User: The target is a bacterial DUF4377 domain-containing protein.

Target sequence: MTVHAMPYVLRKIIIADHQVDCVGVAPQSCLLTKPAEQANADWEYRYSGIEGFDFEPNYEYTLLIKNTPISNPPADASSIHSTLIKVIEKQKTKS

Starting nanobody, numbered sequentially: QVQLQESGGGLVQAGGSLRLSCAASGSTSSIQQMGWYRQAPGKLRELVAAIDKSGRTYYADSVKGRFTISRDNAKNTVYLQMNSLKAEDTAVYYCNAQRLIGRSPYDYWGQGTQVTVSS

Backbone model:
């Protein structure tokens, strides 16, 4: 058994088909996201990007992402770095 | 369905301090961020400070180092500690909450509290 902790966690998330204006460390756009395994979860603002993910409006996504802790993150920045592993689903929502 | 109640305004001498409070009630679990705006006579309302659910904060350049926003999640209340007040801080201060209903953001506003800084 290794004594090294695994430095990352895999998460499945849903990304809504539009961004909203929000205020992080400065005014910005936020993605809207929720955990994929929680059918009745509320949407939440997401301020940080996902490396490798190119958001397109009018699609709802289900993503598998890798969350890696950031050592000594800046005080006003995310402590988690997220990387896209796989697009599980990309569904056009069309109005 | 969110009500915001501000308190803590008043008259204070330049160099003094005030602490504003804003208590949120109603459908508060869906609030994503809260903040303070201010409006002086003849000027547009401006964002002063904001805090999100994870505790990240924003401050306008004109108040950095003097004002501190904080939140008590248990009471759904945000505070604005205003130190080293100046005449140009005189304004009506408004609490704001951004709530998500589904995928749609909505802004809610308090009625405002007057802050007057005398020299």

Advisor: All structures and effects on binding here are computed predictions, plausible but unmeasured.

User: What does Y58I in the binder's CDR2 do?

Advisor: It makes a far poorer predicted binder. The binder's Tyr58 lies against the target's Val23, Val25, Ala26 and Pro27, a nonpolar stretch suited to a broad ring. With isoleucine, no reliable binding arrangement emerges.

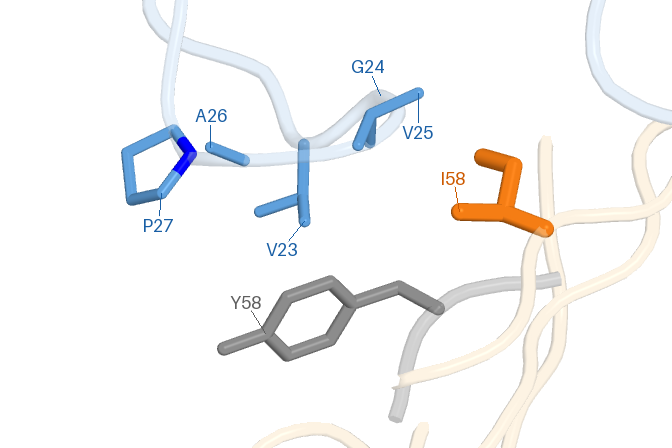
Y58I beside target residues Val23 to Pro27, with the old side chain gray, the new one orange and the target's residues blue. The close-ups each come from a single predicted structure, whose polar contacts are dashed; the text counts only contacts that most of the models share.

User: And Q98Y, in CDR3?

Advisor: This variant is a much poorer predicted binder. Gln98 hydrogen-bonds to the target's Tyr45, while the variant cannot be placed with confidence. A tyrosine may be too large for that space.

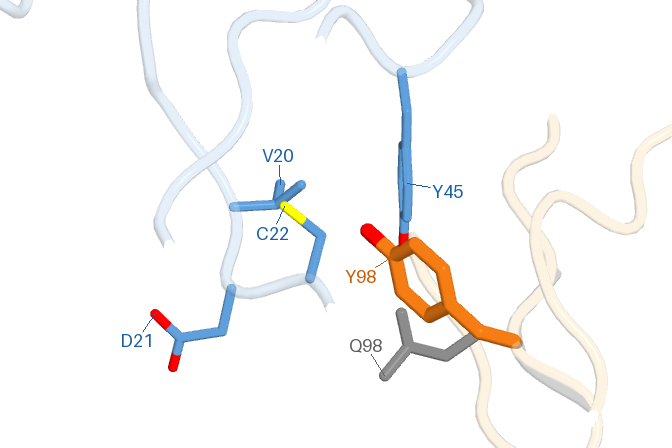
Q98Y overlaid on the baseline pose, near target Val20, Asp21, Cys22 and Tyr45.

User: What about G102T in the same loop?

Advisor: It is a far poorer predicted binder. Gly102 only grazes the target's Trp43, so direct contact hardly explains why threonine leaves the complex uncertain. The loop may rely on glycine's backbone freedom.

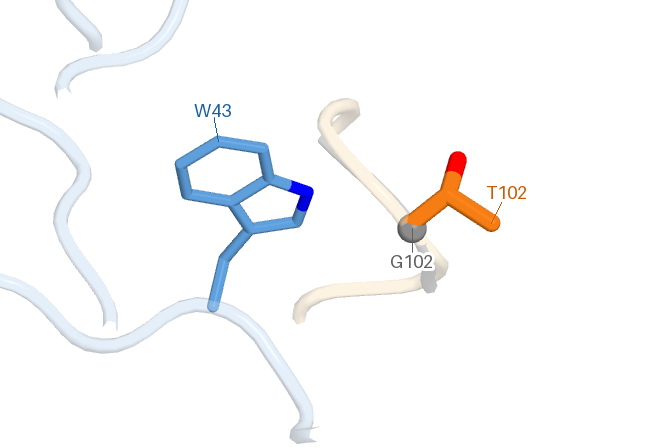
G102T next to target Trp43.

User: How does L100F fare?

Advisor: The result is a much poorer predicted binder. Leu100 in CDR3 nestles among the target's Leu32, Trp43, Glu44 and Tyr45. Phenylalanine is also hydrophobic but gives no dependable pose, perhaps because its ring crowds the site.

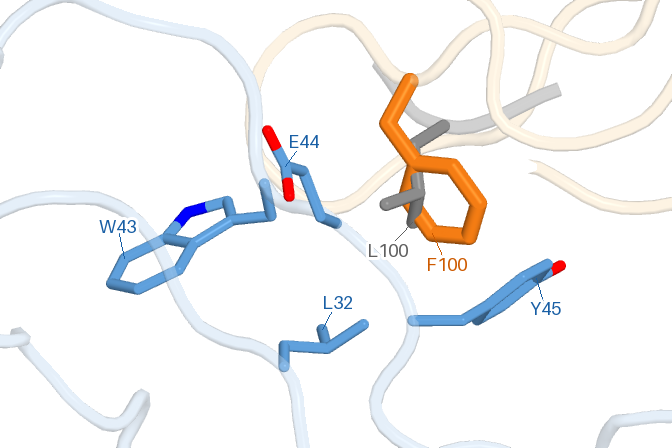
L100F among target Leu32, Trp43, Glu44 and Tyr45.

User: And R56M, in CDR2?

Advisor: That gives a poorer predicted binder. Arg56 just brushes the target's Tyr47, Ala77 and Ser78. Methionine keeps a long chain but drops the charge, and the docking becomes uncertain, so a polar tip may suit this edge.

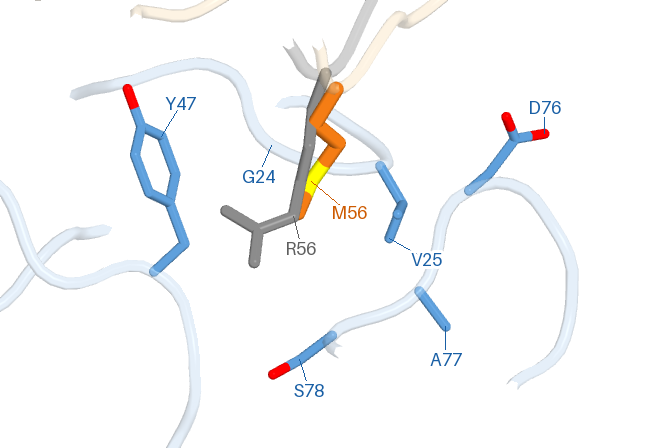
R56M near target Tyr47, Asp76, Ala77 and Ser78.

User: What happens with G102S?

Advisor: It is a far poorer predicted binder, with no trustworthy placement. Even a small side chain is costly beside the target's Trp43, which suggests that loop shape matters more than bulk.

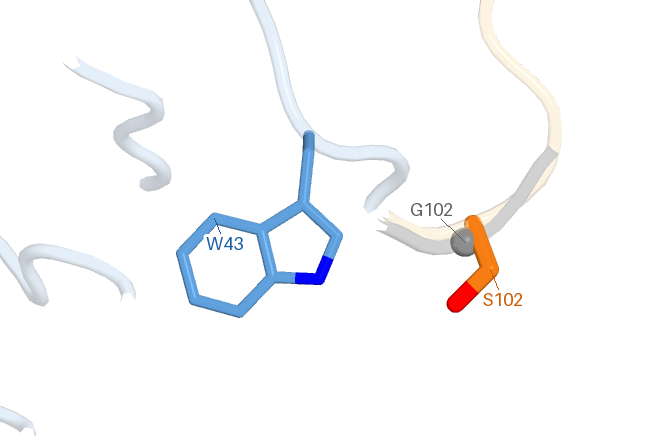
G102S beside target Trp43.

User: And R56F?

Advisor: This is a poorer predicted binder. Arginine's light contacts give way to an unsettled complex. Both hydrophobic replacements lose ground, consistent with a role for its charge or polarity.

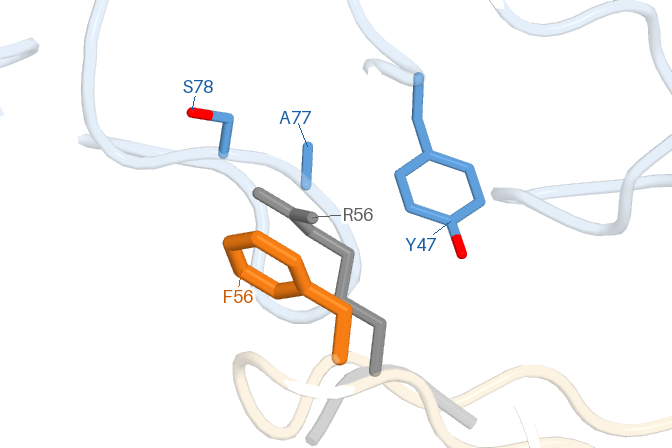
R56F near target Tyr47, Ala77 and Ser78.

User: What does K53E do?

Advisor: It yields a much poorer predicted binder. Lys53 in CDR2 forms a salt bridge with the target's Glu44. Glutamate probably turns that attraction into repulsion, and no clear pose remains.

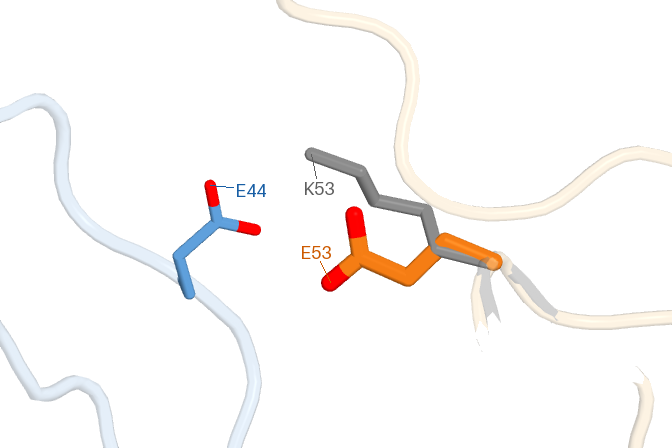
K53E overlaid on the baseline pose, with target Glu44.

User: How about L100I?

Advisor: The variant is a far poorer predicted binder and cannot be reliably positioned. Isoleucine matches leucine in size but branches nearer the backbone, so the target patch around Leu32 and Trp43 seems to select for shape.

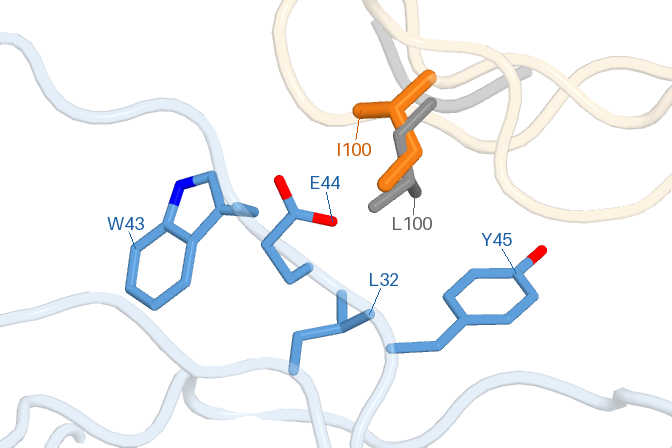
L100I overlaid on the baseline pose, among target Leu32, Trp43, Glu44 and Tyr45.

User: And G102F?

Advisor: It makes a much poorer predicted binder. A ring could in principle stack on the target's Trp43, which glycine only skims, but no convincing complex appears.

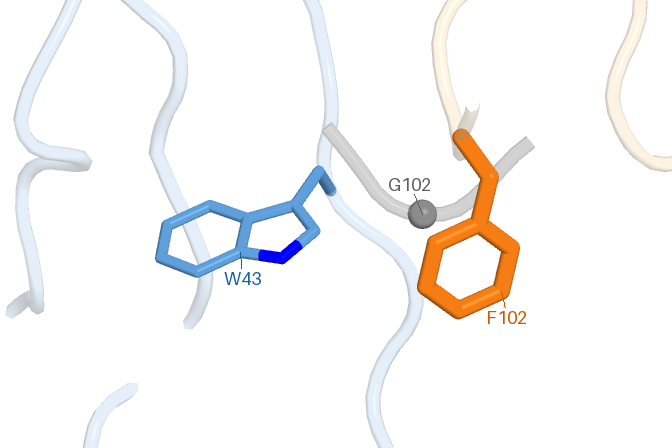
G102F overlaid on the baseline pose, beside target Trp43.

User: What about S30N, in CDR1?

Advisor: This is a better predicted binder and becomes the baseline. Ser30 has no consistent target contact, whereas Asn30 rests against the target's Asp42 and hydrogen-bonds to the backbone of its Trp43. The longer amide side chain apparently spans a gap that serine cannot.

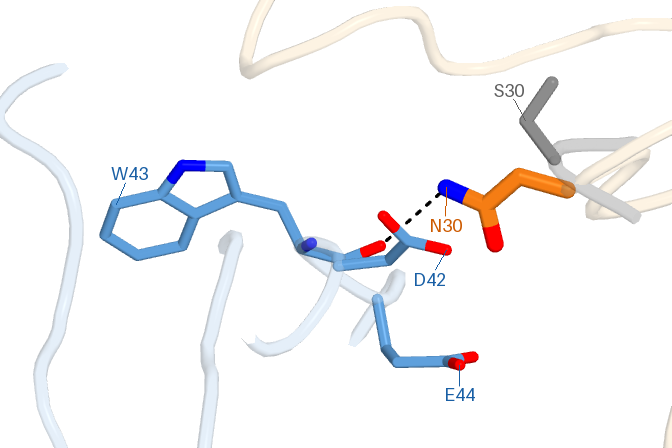
S30N with target Asp42, Trp43 and Glu44.

User: How does Q98H fare?

Advisor: It gives a better predicted binder, so the baseline now carries S30N and Q98H. Histidine keeps glutamine's hydrogen bond to the target's Tyr45 and also presses against that residue. A compact polar ring doing both jobs probably explains the gain, which comes although the binder's Arg103 loses its salt bridge to target Asp17.

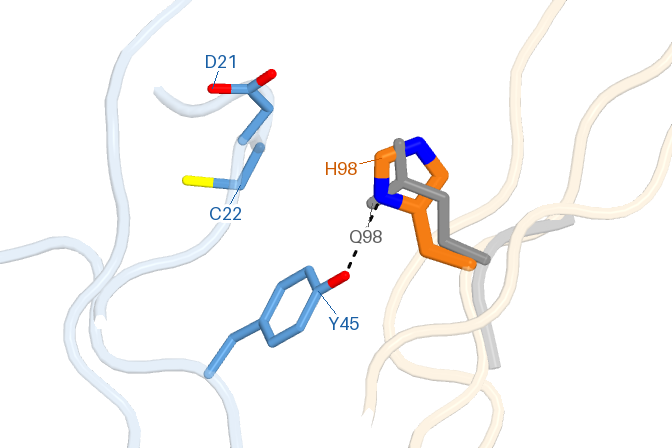
Q98H with target Asp21, Cys22 and Tyr45.

User: And G102V?

Advisor: It is a poorer predicted binder than the new baseline. Valine, like glycine, scarcely reaches the target's Trp43, while the binder's Tyr58 trades contact with target Pro27 for Gly24. These small shifts do not clearly explain the loss.

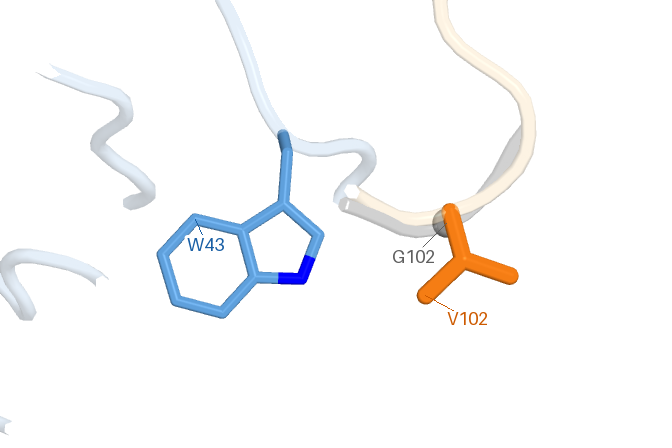
G102V next to target Trp43.

User: What does R103Y do?

Advisor: It produces a far poorer predicted binder. Arg103 in CDR3 lies along the target's Ala16, His18 and Trp43, hydrogen-bonds through its own backbone to His18, and pairs with Glu60. Tyrosine cannot supply that salt bridge, which may be why the pose becomes uncertain.

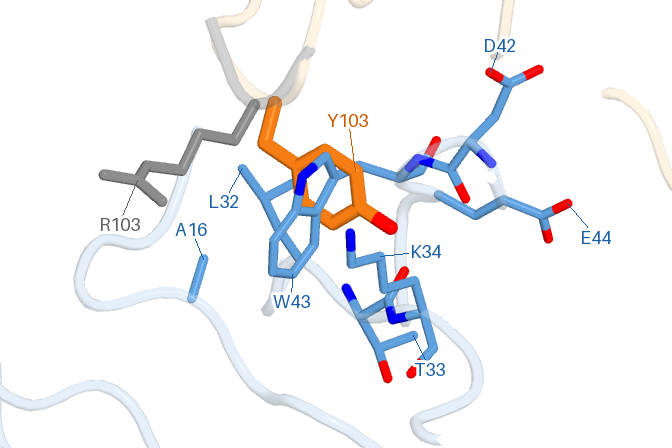
R103Y overlaid on the baseline pose, near target Ala16, Leu32, Lys34 and Trp43.

User: How about Y58Q?

Advisor: This mutation gives a much poorer predicted binder. On the target, glutamine keeps Val25, touches Gly24 and hydrogen-bonds to the Asp76 backbone, but gives up Val23, Ala26 and Pro27. The binder's Ala50 and Gln33 also lose their packing against target Val23 and Tyr45, respectively. Those losses seem to outweigh the return of Arg103's bridge to target Asp17.

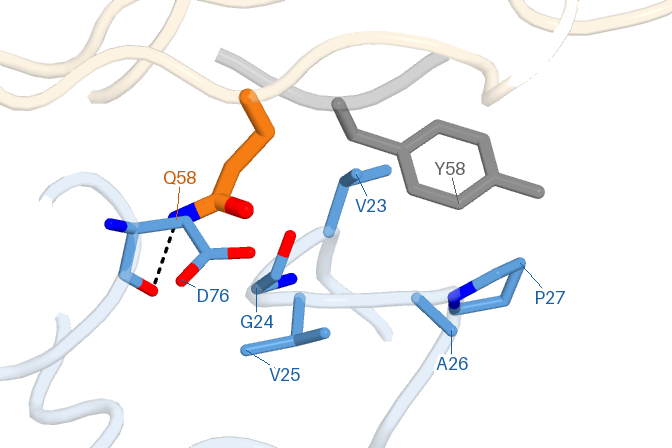
Y58Q with target Val23 to Pro27 and Asp76.

User: And Y58S?

Advisor: It is a comparable predicted binder, and the baseline keeps Tyr58. Serine loses most of the ring's contacts but still touches the target's Val25 and hydrogen-bonds to its Gly24 backbone. The binder's Gln33 gains packing against target Tyr47, and Arg103 regains target Asp17. Unlike with glutamine, the neighboring packing survives, which may help make the ring dispensable here.

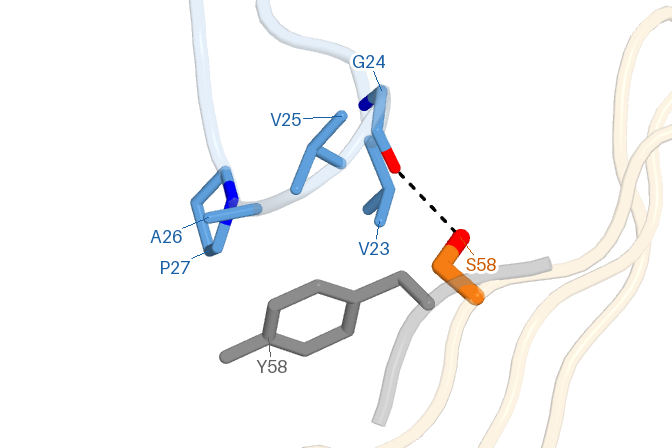
Y58S beside target Val23 to Pro27.

User: What happens with H98Y?

Advisor: The variant is a far poorer predicted binder. Histidine's hydrogen bond and packing with the target's Tyr45 give way to an unresolved complex. As with Q98Y, the larger ring probably does not fit.

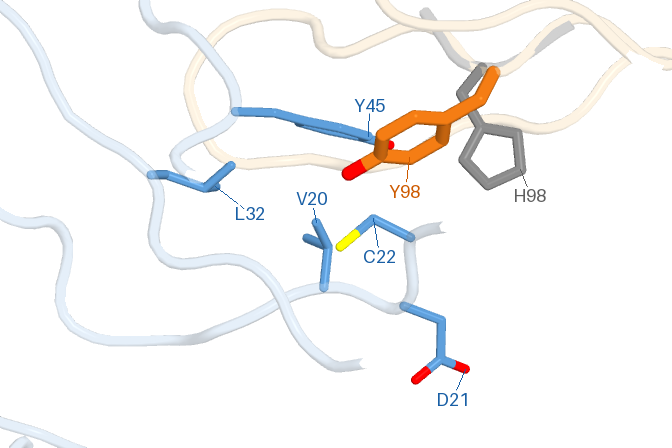
H98Y overlaid on the baseline pose, near target Val20, Cys22, Leu32 and Tyr45.

User: And P105I?

Advisor: It is a much poorer predicted binder. Pro105 in CDR3 touches the target's Val20. Isoleucine keeps that contact and reaches target Tyr45, but the binder's His98 stops packing there. It may displace the histidine, or the loop may need proline's rigidity.

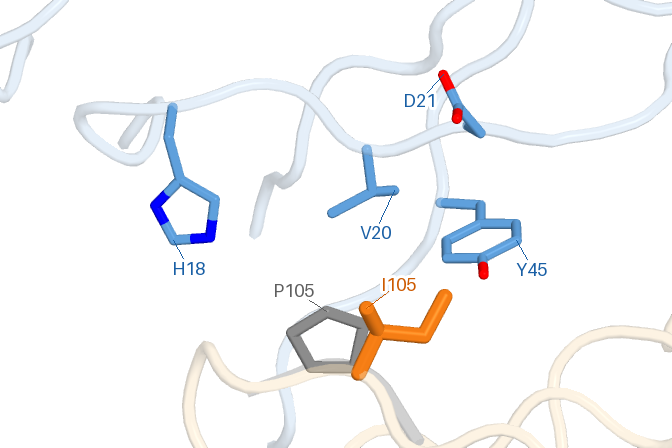
P105I with target His18, Val20, Asp21 and Tyr45.

User: What about N30R?

Advisor: That makes a poorer predicted binder. Arginine stays against the target's Asp42 and adds a salt bridge to it, while the binder's Arg103 recovers target Asp17. However, the hydrogen bond to the target's Trp43 backbone disappears, and it seems worth more than these charge pairs.

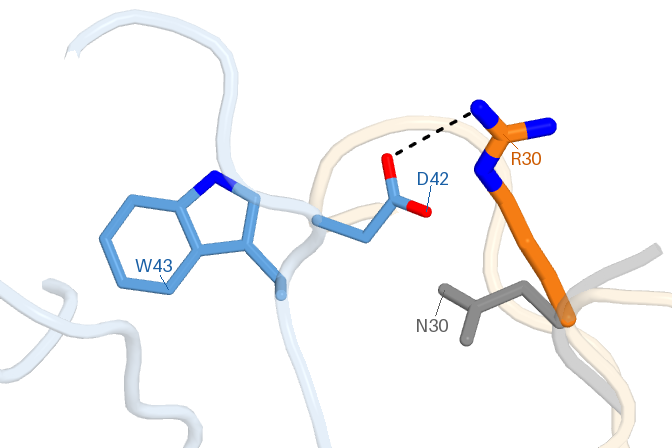
N30R with target Asp42 and Trp43.

User: Which design comes out best overall?

Advisor: The one carrying S30N and Q98H is a far better predicted binder than the start, though its modelled interface is only moderately confident.

Final sequence: QVQLQESGGGLVQAGGSLRLSCAASGSTSNIQQMGWYRQAPGKLRELVAAIDKSGRTYYADSVKGRFTISRDNAKNTVYLQMNSLKAEDTAVYYCNAHRLIGRSPYDYWGQGTQVTVSS

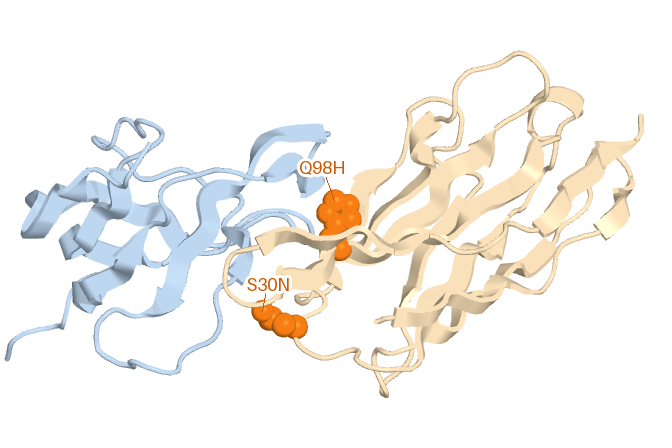
The final complex, with the target pale blue, the binder pale orange and the S30N and Q98H side chains as orange spheres.

User: What does this target want from a binder?

Advisor: The predictions favor a close fit around the target's Asp42 to Tyr45. On the binder, that means an amide at Asn30 and Gln32 to hydrogen-bond with the target backbone, a compact polar ring at His98, and leucine's particular shape at position 100. They also favor positive charges at Lys53 and Arg103, facing target Glu44 and Glu60. The binder's Gln33, Leu47, Ala50 and Tyr58 cover target Val23, although serine serves about as well at 58.

The changes to avoid in the binder, by these predictions, are isoleucine or glutamine at 58, tyrosine at 98 or 103, charge reversal at 53, hydrophobic residues at 56 and arginine at 30. Gly102 and Pro105 are best kept, probably for the shape they give CDR3.